Q: The target is the Tc1-like transposase DDE domain-containing protein from bacteria.

Target sequence: MVSRYAADIELALTKSPVVISHQFQLTLTSSTTGYIEVLVLFQNGSKLSVFEFLRYSNTAVSREKYRYQFMNSKDQEIFRYDNAPHHKSVSSFPHHKHIENKVYDSIAPSLTEVLKEAECQILGLPLK

Starting binder sequence: QEETLRLQVEREGNRVRATATLPDGRRYTLNFRRDPETGILVPVSAEDEQGNPLPTEPFPTARYSALEYWYDFIAYIERQ

Here is the predicted structure of the unmutated complex.
């Protein structure tokens, strides 16, 4: 169920020690499709913008489109993951990661993994 | 006619406000306080889009996400 997936995401934001507030929108467009739009505010003023387009089929939810953008308190992008089909030169096409205006190969991350990466940035910890 | 259900949650600390917009355009708002010890959402109030109070007592089951509340709440209101 798309709604169950969305509830699990919203709960993960609630449990995170570095998230101080969030705005979470779920739009169900059919019995099997929907999208989420999330804005997360972290304790140091940084933000994560989340978009996922979701489809439920064969007892699983798939993310047909996603965009995760982590920004500092001045709204400057620190990193971004998305699967927009604009960078055909990366070996992971259409999946890619932006760091400081450069594009890199990336497998599709889970939102939990993106939240962990953001936490590491905020806390000054190494990722891994 | 396009039929969409929109669920919005605004969380700030232990305060949670959730709004549902049904496909026919009706809107309902649920206000919660999160118990800091257990993490369980405690309903404080509910209202329709005109601000008329709605009951919250039909939901005795503990919930941790406001999105979980909406299915039971909508089912209850639609039976009234």
């Amino acid at each position: 169920m798309v709604s169950r997936y969305a509830a699990d995401i919203e709960l993960a934001l609630t449990k995170s020690p570095v998230v101080i507030s969030h705005q979470f929108q779920l739009t169900l467009t059919s019995s099997t499709t929907g999208y989420i739009e999330v804005l997360v505010l972290f304790q140091n003023g940084s933000k994560l913008s989340v978009f996922e387009f979701l489809r439920y089929s064969n007892t699983a939810v798939s993310r047909e489109k996603y965009r995760y953008q982590f920004m500092n308190s001045k709204d400057q992008e620190i990193f971004r993951y998305d699967n927009a089909p604009h960078h055909k030169s990366v070996s992971s096409f259409p999946h890619h990661k932006h760091i400081e205006n450069k594009v890199y190969d990336s497998i599709a991350p889970s939102l939990t993994e993106v939240l962990k990466e953001a936490e590491c940035q905020i806390l000054g910890l190494p990722l891994k | 006619q396009e039929e969409t259900l929109r669920l919005q949650v605004e969380r700030e600390g232990n305060r949670v406000r959730a709004t549902a917009t049904l496909p026919d355009g009706r809107r309902y708002t649920l206000n919660f306080r999160r118990d800091p010890e257990t993490g369980i959402l405690v309903p404080v109030s509910a209202e329709d889009e005109q601000g008329n109070p709605l009951p919250t007592e039909p939901f005795p089951t503990a919930r941790y996400s406001a999105l979980e509340y909406w299915y039971d709440f909508i089912a209850y209101i639609e039976r009234q």

A: All structures and binding effects here are computed, not measured.

Q: Would you expect R to H at position 6, E to W at 12 and R to Q at 34 to help the binder engage the target?

A: No, they should hinder engagement. On the binder's first strand, H6 still lies against target Q25, adding a hydrogen bond, and W12 covers target I20 and S21. But binder Q34 loses arginine's contact with target T14, and binder Q8 and R11 lose hydrogen bonds. No single change can be blamed.

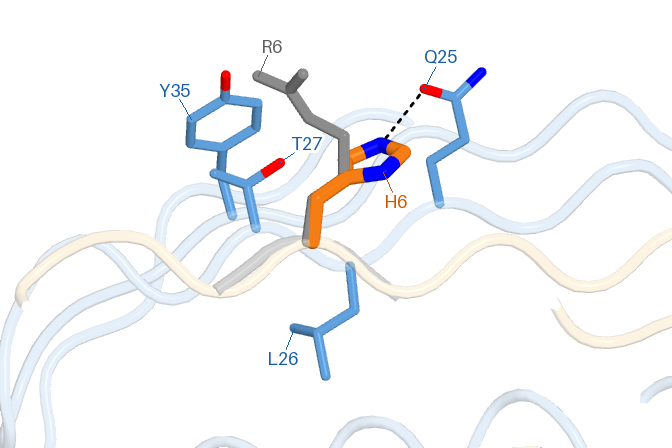
R to H at binder position 6 near target Q25 and T27, with the old side chain gray, the new one orange and target residues blue. Each close-up shows one of several predicted models, with close polar atoms joined by dashes; the description keeps to bonds found in a majority of the models.

Q: Classify the effect on affinity of R to H at position 11 alone.

A: Detrimental, by prediction. Histidine keeps the backbone pairing and packing with target H22, but loses arginine's hydrogen bond to the backbone of target L13. It is probably too short to reach.

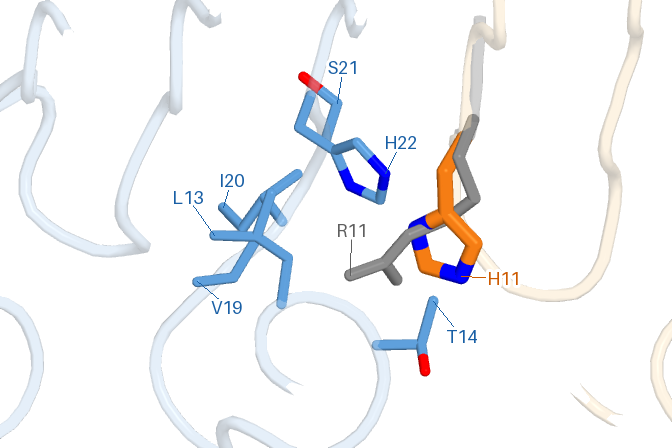
R to H at binder position 11, with target L13, T14 and H22.

Q: Characterise the outcome of E to D at position 10.

A: Improved predicted binding, and this becomes the running best. The residue hardly meets the target, grazing H22 before and I20 and S21 after. However, the binder's first strand slides two residues along the target's strand, so binder E3 replaces L5 as the backbone partner of target L28. Binder E2 and T4 also gain contacts with target T27. The new alignment may be the benefit, though the contacts don't show why aspartate favors it.

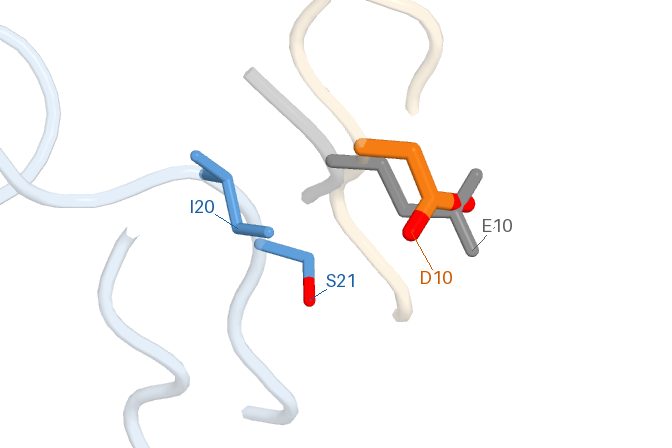
E to D at binder position 10 near target I20 and S21, with the old binder overlaid on the new pose.

Q: Does E to Y at position 68 improve complementarity?

A: No, predicted binding is about the same. This helix residue trades a salt bridge with target R4 for ring packing against target A7, perhaps an even exchange. The running best stays.

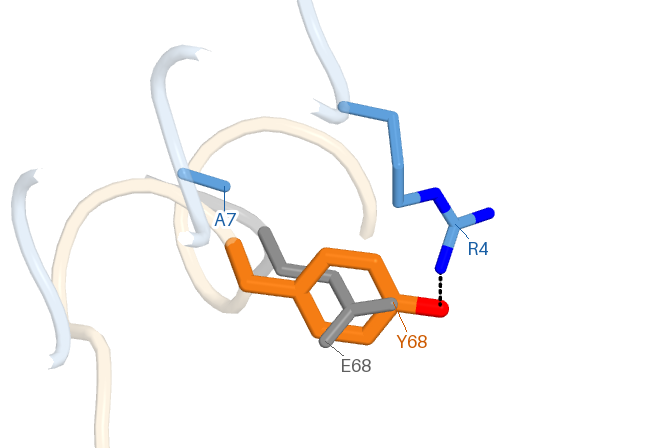
E to Y at binder position 68, with target R4 and A7.

Q: Would you expect L to W at position 7 and I to M at 40 to help?

A: No, engagement should be largely unaffected, so neither is kept. Binder W7 retains leucine's pairing and packing with target F24 and adds a hydrogen bond to target E10, but binder L67 loses contact with F24. Binder position 40 only brushes target L11 either way.

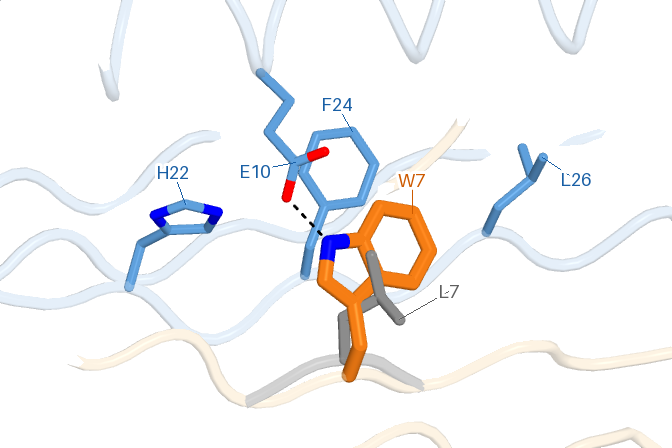
L to W at binder position 7, with target E10 and F24.

Q: How would you classify E to Q at position 3, R to F at 34 and Q to R at 50?

A: Neutral in the predictions, and the set is dropped. Binder Q3 keeps the backbone bond to target L28, which needs no particular side chain. Binder F34 exchanges a hydrogen bond to target T14's backbone for packing on target K15. Binder loop position 50 has no lasting target contact in either form.

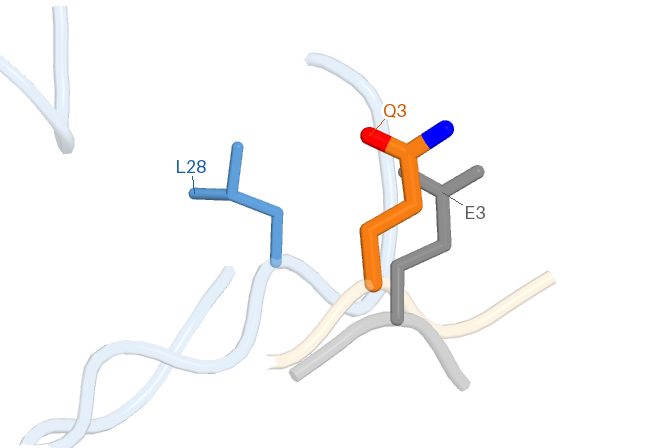
E to Q at binder position 3, beside target L28.

Q: Characterise the outcome of G to I at position 39 with Y to H at 64.

A: Essentially unchanged predicted binding, so the running best holds. Binder I39 rests against target K15, replacing glycine's backbone bond to target T14. In the binder's loop, H64 covers target L11 as tyrosine does, so a smaller ring seems adequate.

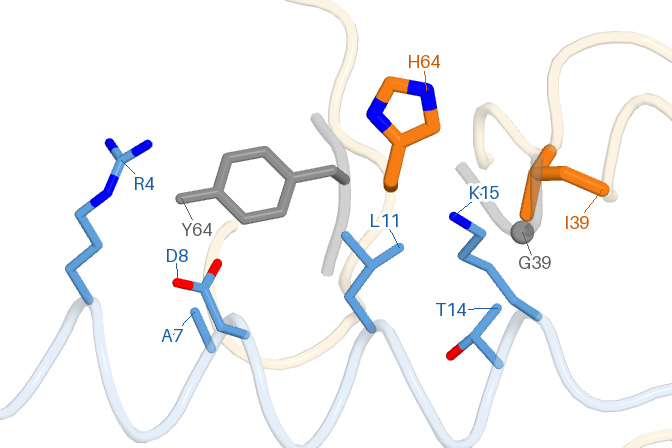
G to I at binder position 39 and Y to H at 64, with target L11, T14 and K15.

Q: Do E to D at position 3 and L to A at 67 improve the fit?

A: No, predicted binding worsens. Binder D3 loses the backbone bond to target L28, and the strand slips back to its starting alignment. Binder L67 nestles against target A6, E10 and F24, whereas alanine manages only packing on A7 and a backbone bond to E10. Lost hydrophobic bulk is a plausible cause, but the two changes aren't separated.

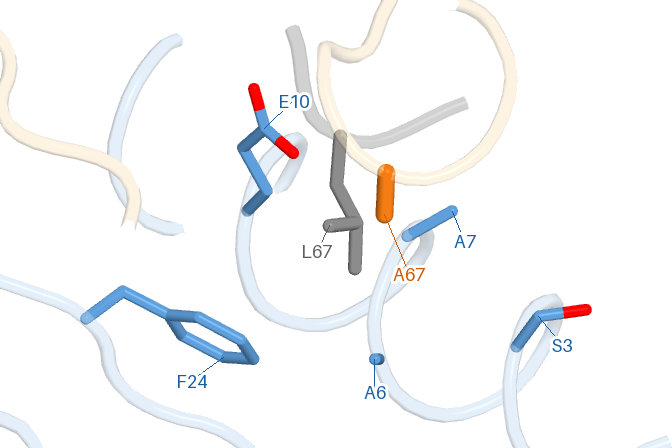
L to A at binder position 67, with target A6, A7, E10 and F24.

Q: Would you expect Q to R at position 1, R to G at 11 and R to S at 34 to help?

A: No, they should hinder engagement severely. Binder R11 donates hydrogen bonds to the target's backbone at T14, S16 and V19, which glycine cannot do, and its own backbone pairing reverts from target I20 to H22. Binder S34 loses the bond to target T14, and R1 loses a faint touch on target L28. Removing both arginines probably frees this end of the interface.

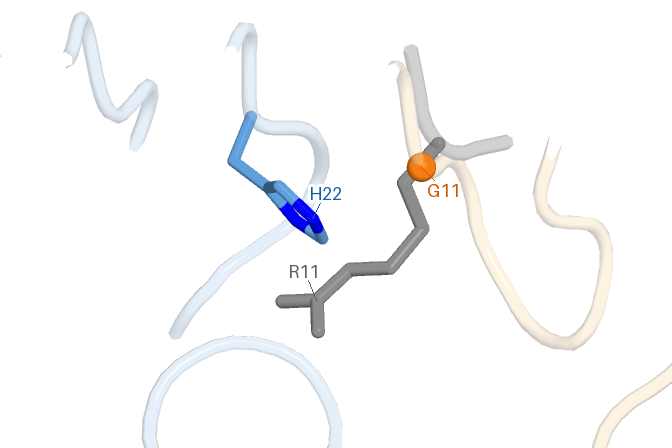
R to G at binder position 11 near target H22, with the old binder overlaid on the new pose.

Q: Classify E to Q at position 2, R to W at 11 and Y to N at 64.

A: Predicted to be detrimental. Binder W11 lies against target E10, T14 and H22 and hydrogen-bonds to E10, but lacks arginine's bonds to the target's backbone. The strand returns to its old alignment, and binder Q2 leaves target T27 and T29. Binder N64 still touches target L11. Like histidine and glycine, tryptophan appears a poor substitute at 11.

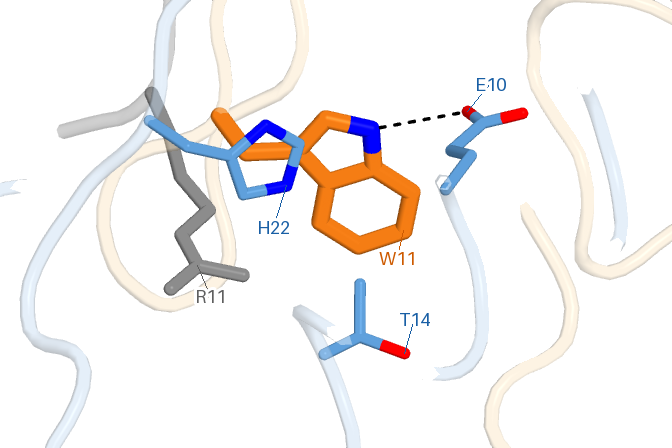
R to W at binder position 11 near target E10, T14 and H22, with the old binder overlaid on the new pose.

Q: Characterise the outcome of E to Q at position 3, R to F at 34 and A to V at 66.

A: Improved binding is predicted, and all three enter the running best. Binder Q3 keeps its pairing with target L28, and F34 again swaps the bond to target T14 for packing on K15. On the binder's helix, A66 scarcely reaches target E10, while V66 packs against it and bonds to it through the backbone. Since the other two changes are neutral alongside R50, valine's snugger fit is the likeliest contributor, though it isn't tried alone.

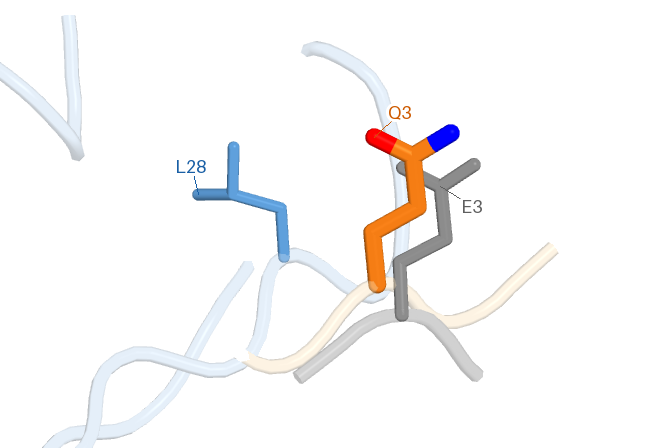
E to Q at binder position 3, next to target L28.

Q: Do L to Y at position 5 and R to L at 63 improve complementarity?

A: No, modelled binding worsens. Binder L5 pairs with target L26, but Y5 pairs with L28, restoring the starting alignment and costing the contacts of binder E2 and Q3. Binder position 63 has no stable target contact either way, so the bulky tyrosine is the likelier culprit.

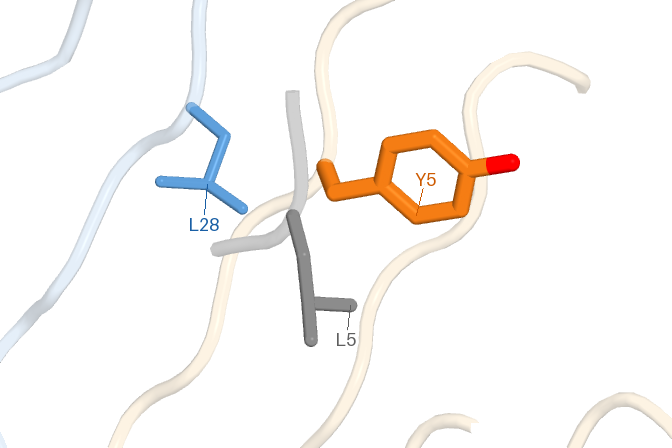
L to Y at binder position 5 near target L28, with the old binder overlaid on the new pose.

Q: Would you expect A to S at position 18 and A to R at 62 to help?

A: Yes, they should help, and both join the running best. Neither binder position, on the second strand and in a loop respectively, holds a target contact before or after. Elsewhere, binder T4 gains packing on target Q25 and R11 regains a bond to target S16, while binder V16 leaves target T14. The contacts don't really explain the gain.

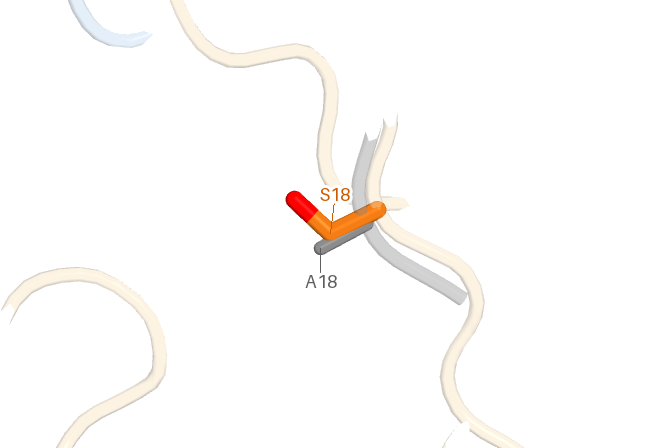
A to S at binder position 18, with no target residue near enough to draw.

Q: Classify Q to I at position 3 with E to D at 12.

A: Neutral by prediction, so neither is carried forward. Binder I3 makes the same backbone bond to target L28 as glutamine, and binder position 12 remains without a steady partner. The main chain seems to do the work at 3.

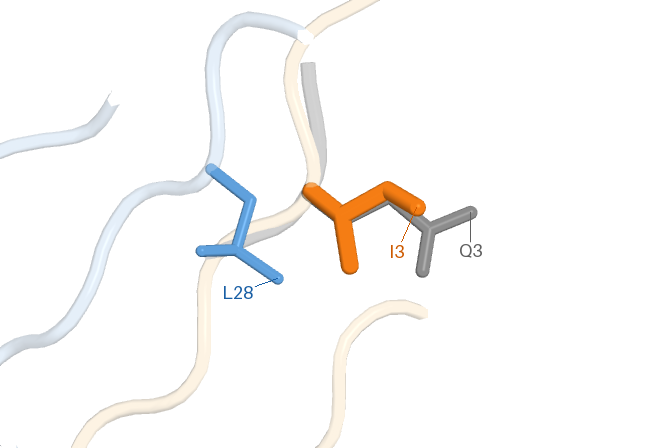
Q to I at binder position 3, beside target L28.

Q: Characterise the outcome of V to R at position 66.

A: Greatly impaired predicted binding. Where valine packs and bonds with target E10, arginine offers a salt bridge to E10 and a hydrogen bond to target T14. Yet binder L67 loses its backbone bond to E10, and binder S65 leaves target L11. A long, charged side chain may crowd this spot or be costly to bury, though the contacts hardly account for so large a drop.

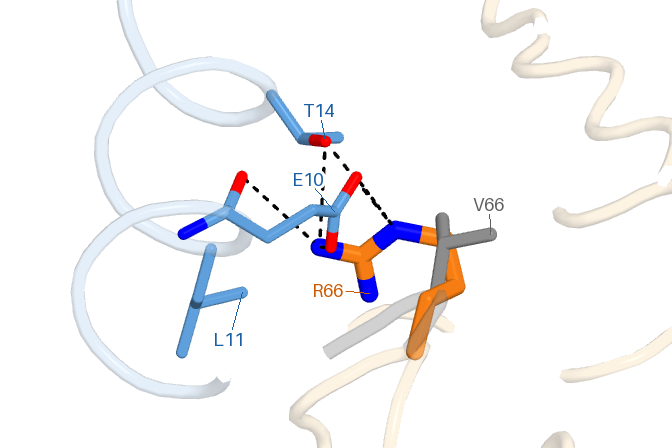
V to R at binder position 66, with target E10, L11 and T14.

Q: Does E to Q at position 2, on its own, improve the fit?

A: No, predicted binding barely changes, and the running best stays. Glutamine lies against target T27 and T29 as glutamate does, suggesting the charge is dispensable.

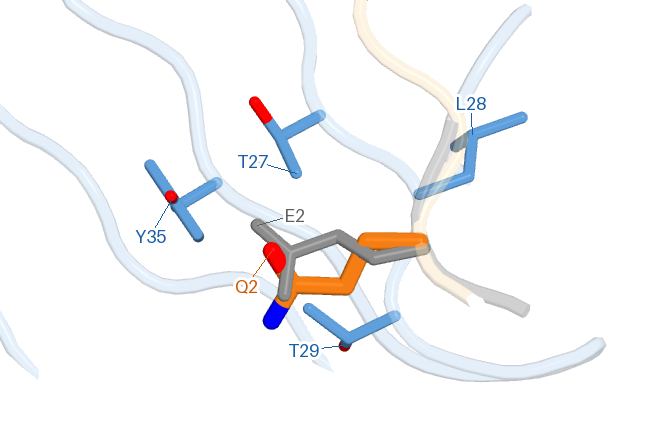
E to Q at binder position 2, with target T27 and T29.

Q: Would you expect R to T at position 6 to help?

A: No, engagement should stay about the same, so arginine remains. Threonine keeps a hydrogen bond to target Q25 and shifts its packing from Q25 to Q23, while binder Q8 loses its bond to Q23. A short polar residue appears sufficient.

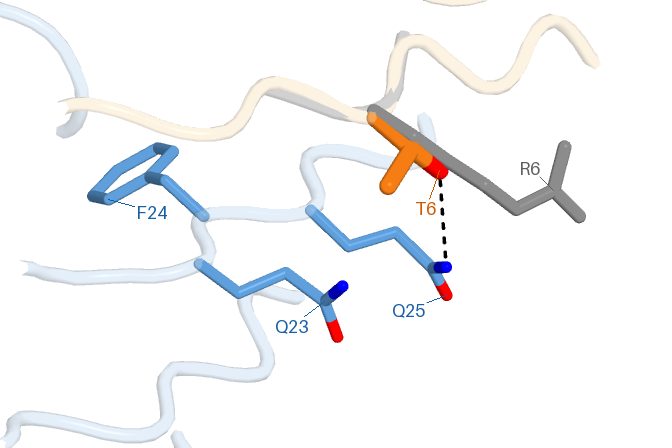
R to T at binder position 6, with target Q23 and Q25.

Q: Which design is best overall?

A: The one carrying E to Q at position 3, E to D at 10, A to S at 18, R to F at 34, A to R at 62 and A to V at 66. It is predicted to bind far better than the start, with a confidently modelled interface.

Final sequence: QEQTLRLQVDREGNRVRSTATLPDGRRYTLNFRFDPETGILVPVSAEDEQGNPLPTEPFPTRRYSVLEYWYDFIAYIERQ

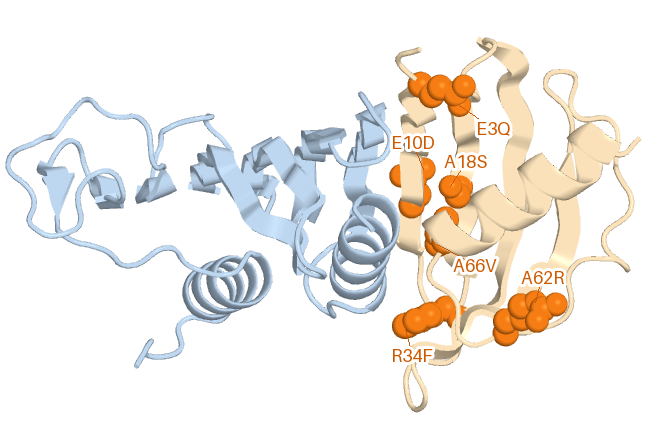
The final complex, with the target pale blue, the binder pale orange and side chains that differ from the start as orange spheres.

Q: What does this target want from a binder?

A: The predictions favor a strand paired along the target's own, with binder positions 3, 5, 7, 9 and 11 opposite target L28, L26, F24, H22 and I20. That alignment arrives with aspartate at 10, and every design that reverts fares worse. They favor leucine at 5, a hydrophobic residue at 7 against target F24, a hydrogen-bonding one at 6 for target Q25, and arginine at 11 to reach the target's backbone around T14 and S16.

Against the target's helix, they favor compact valine at binder position 66 and leucine at 67, around target A6, A7 and E10. Binder positions 2, 3, 64 and 68 tolerate some variety, and 34 accepts arginine or phenylalanine. The predictions argue against replacing R11 or putting arginine at 66 and, less certainly, against tyrosine at 5 or alanine at 67 paired with aspartate at 3.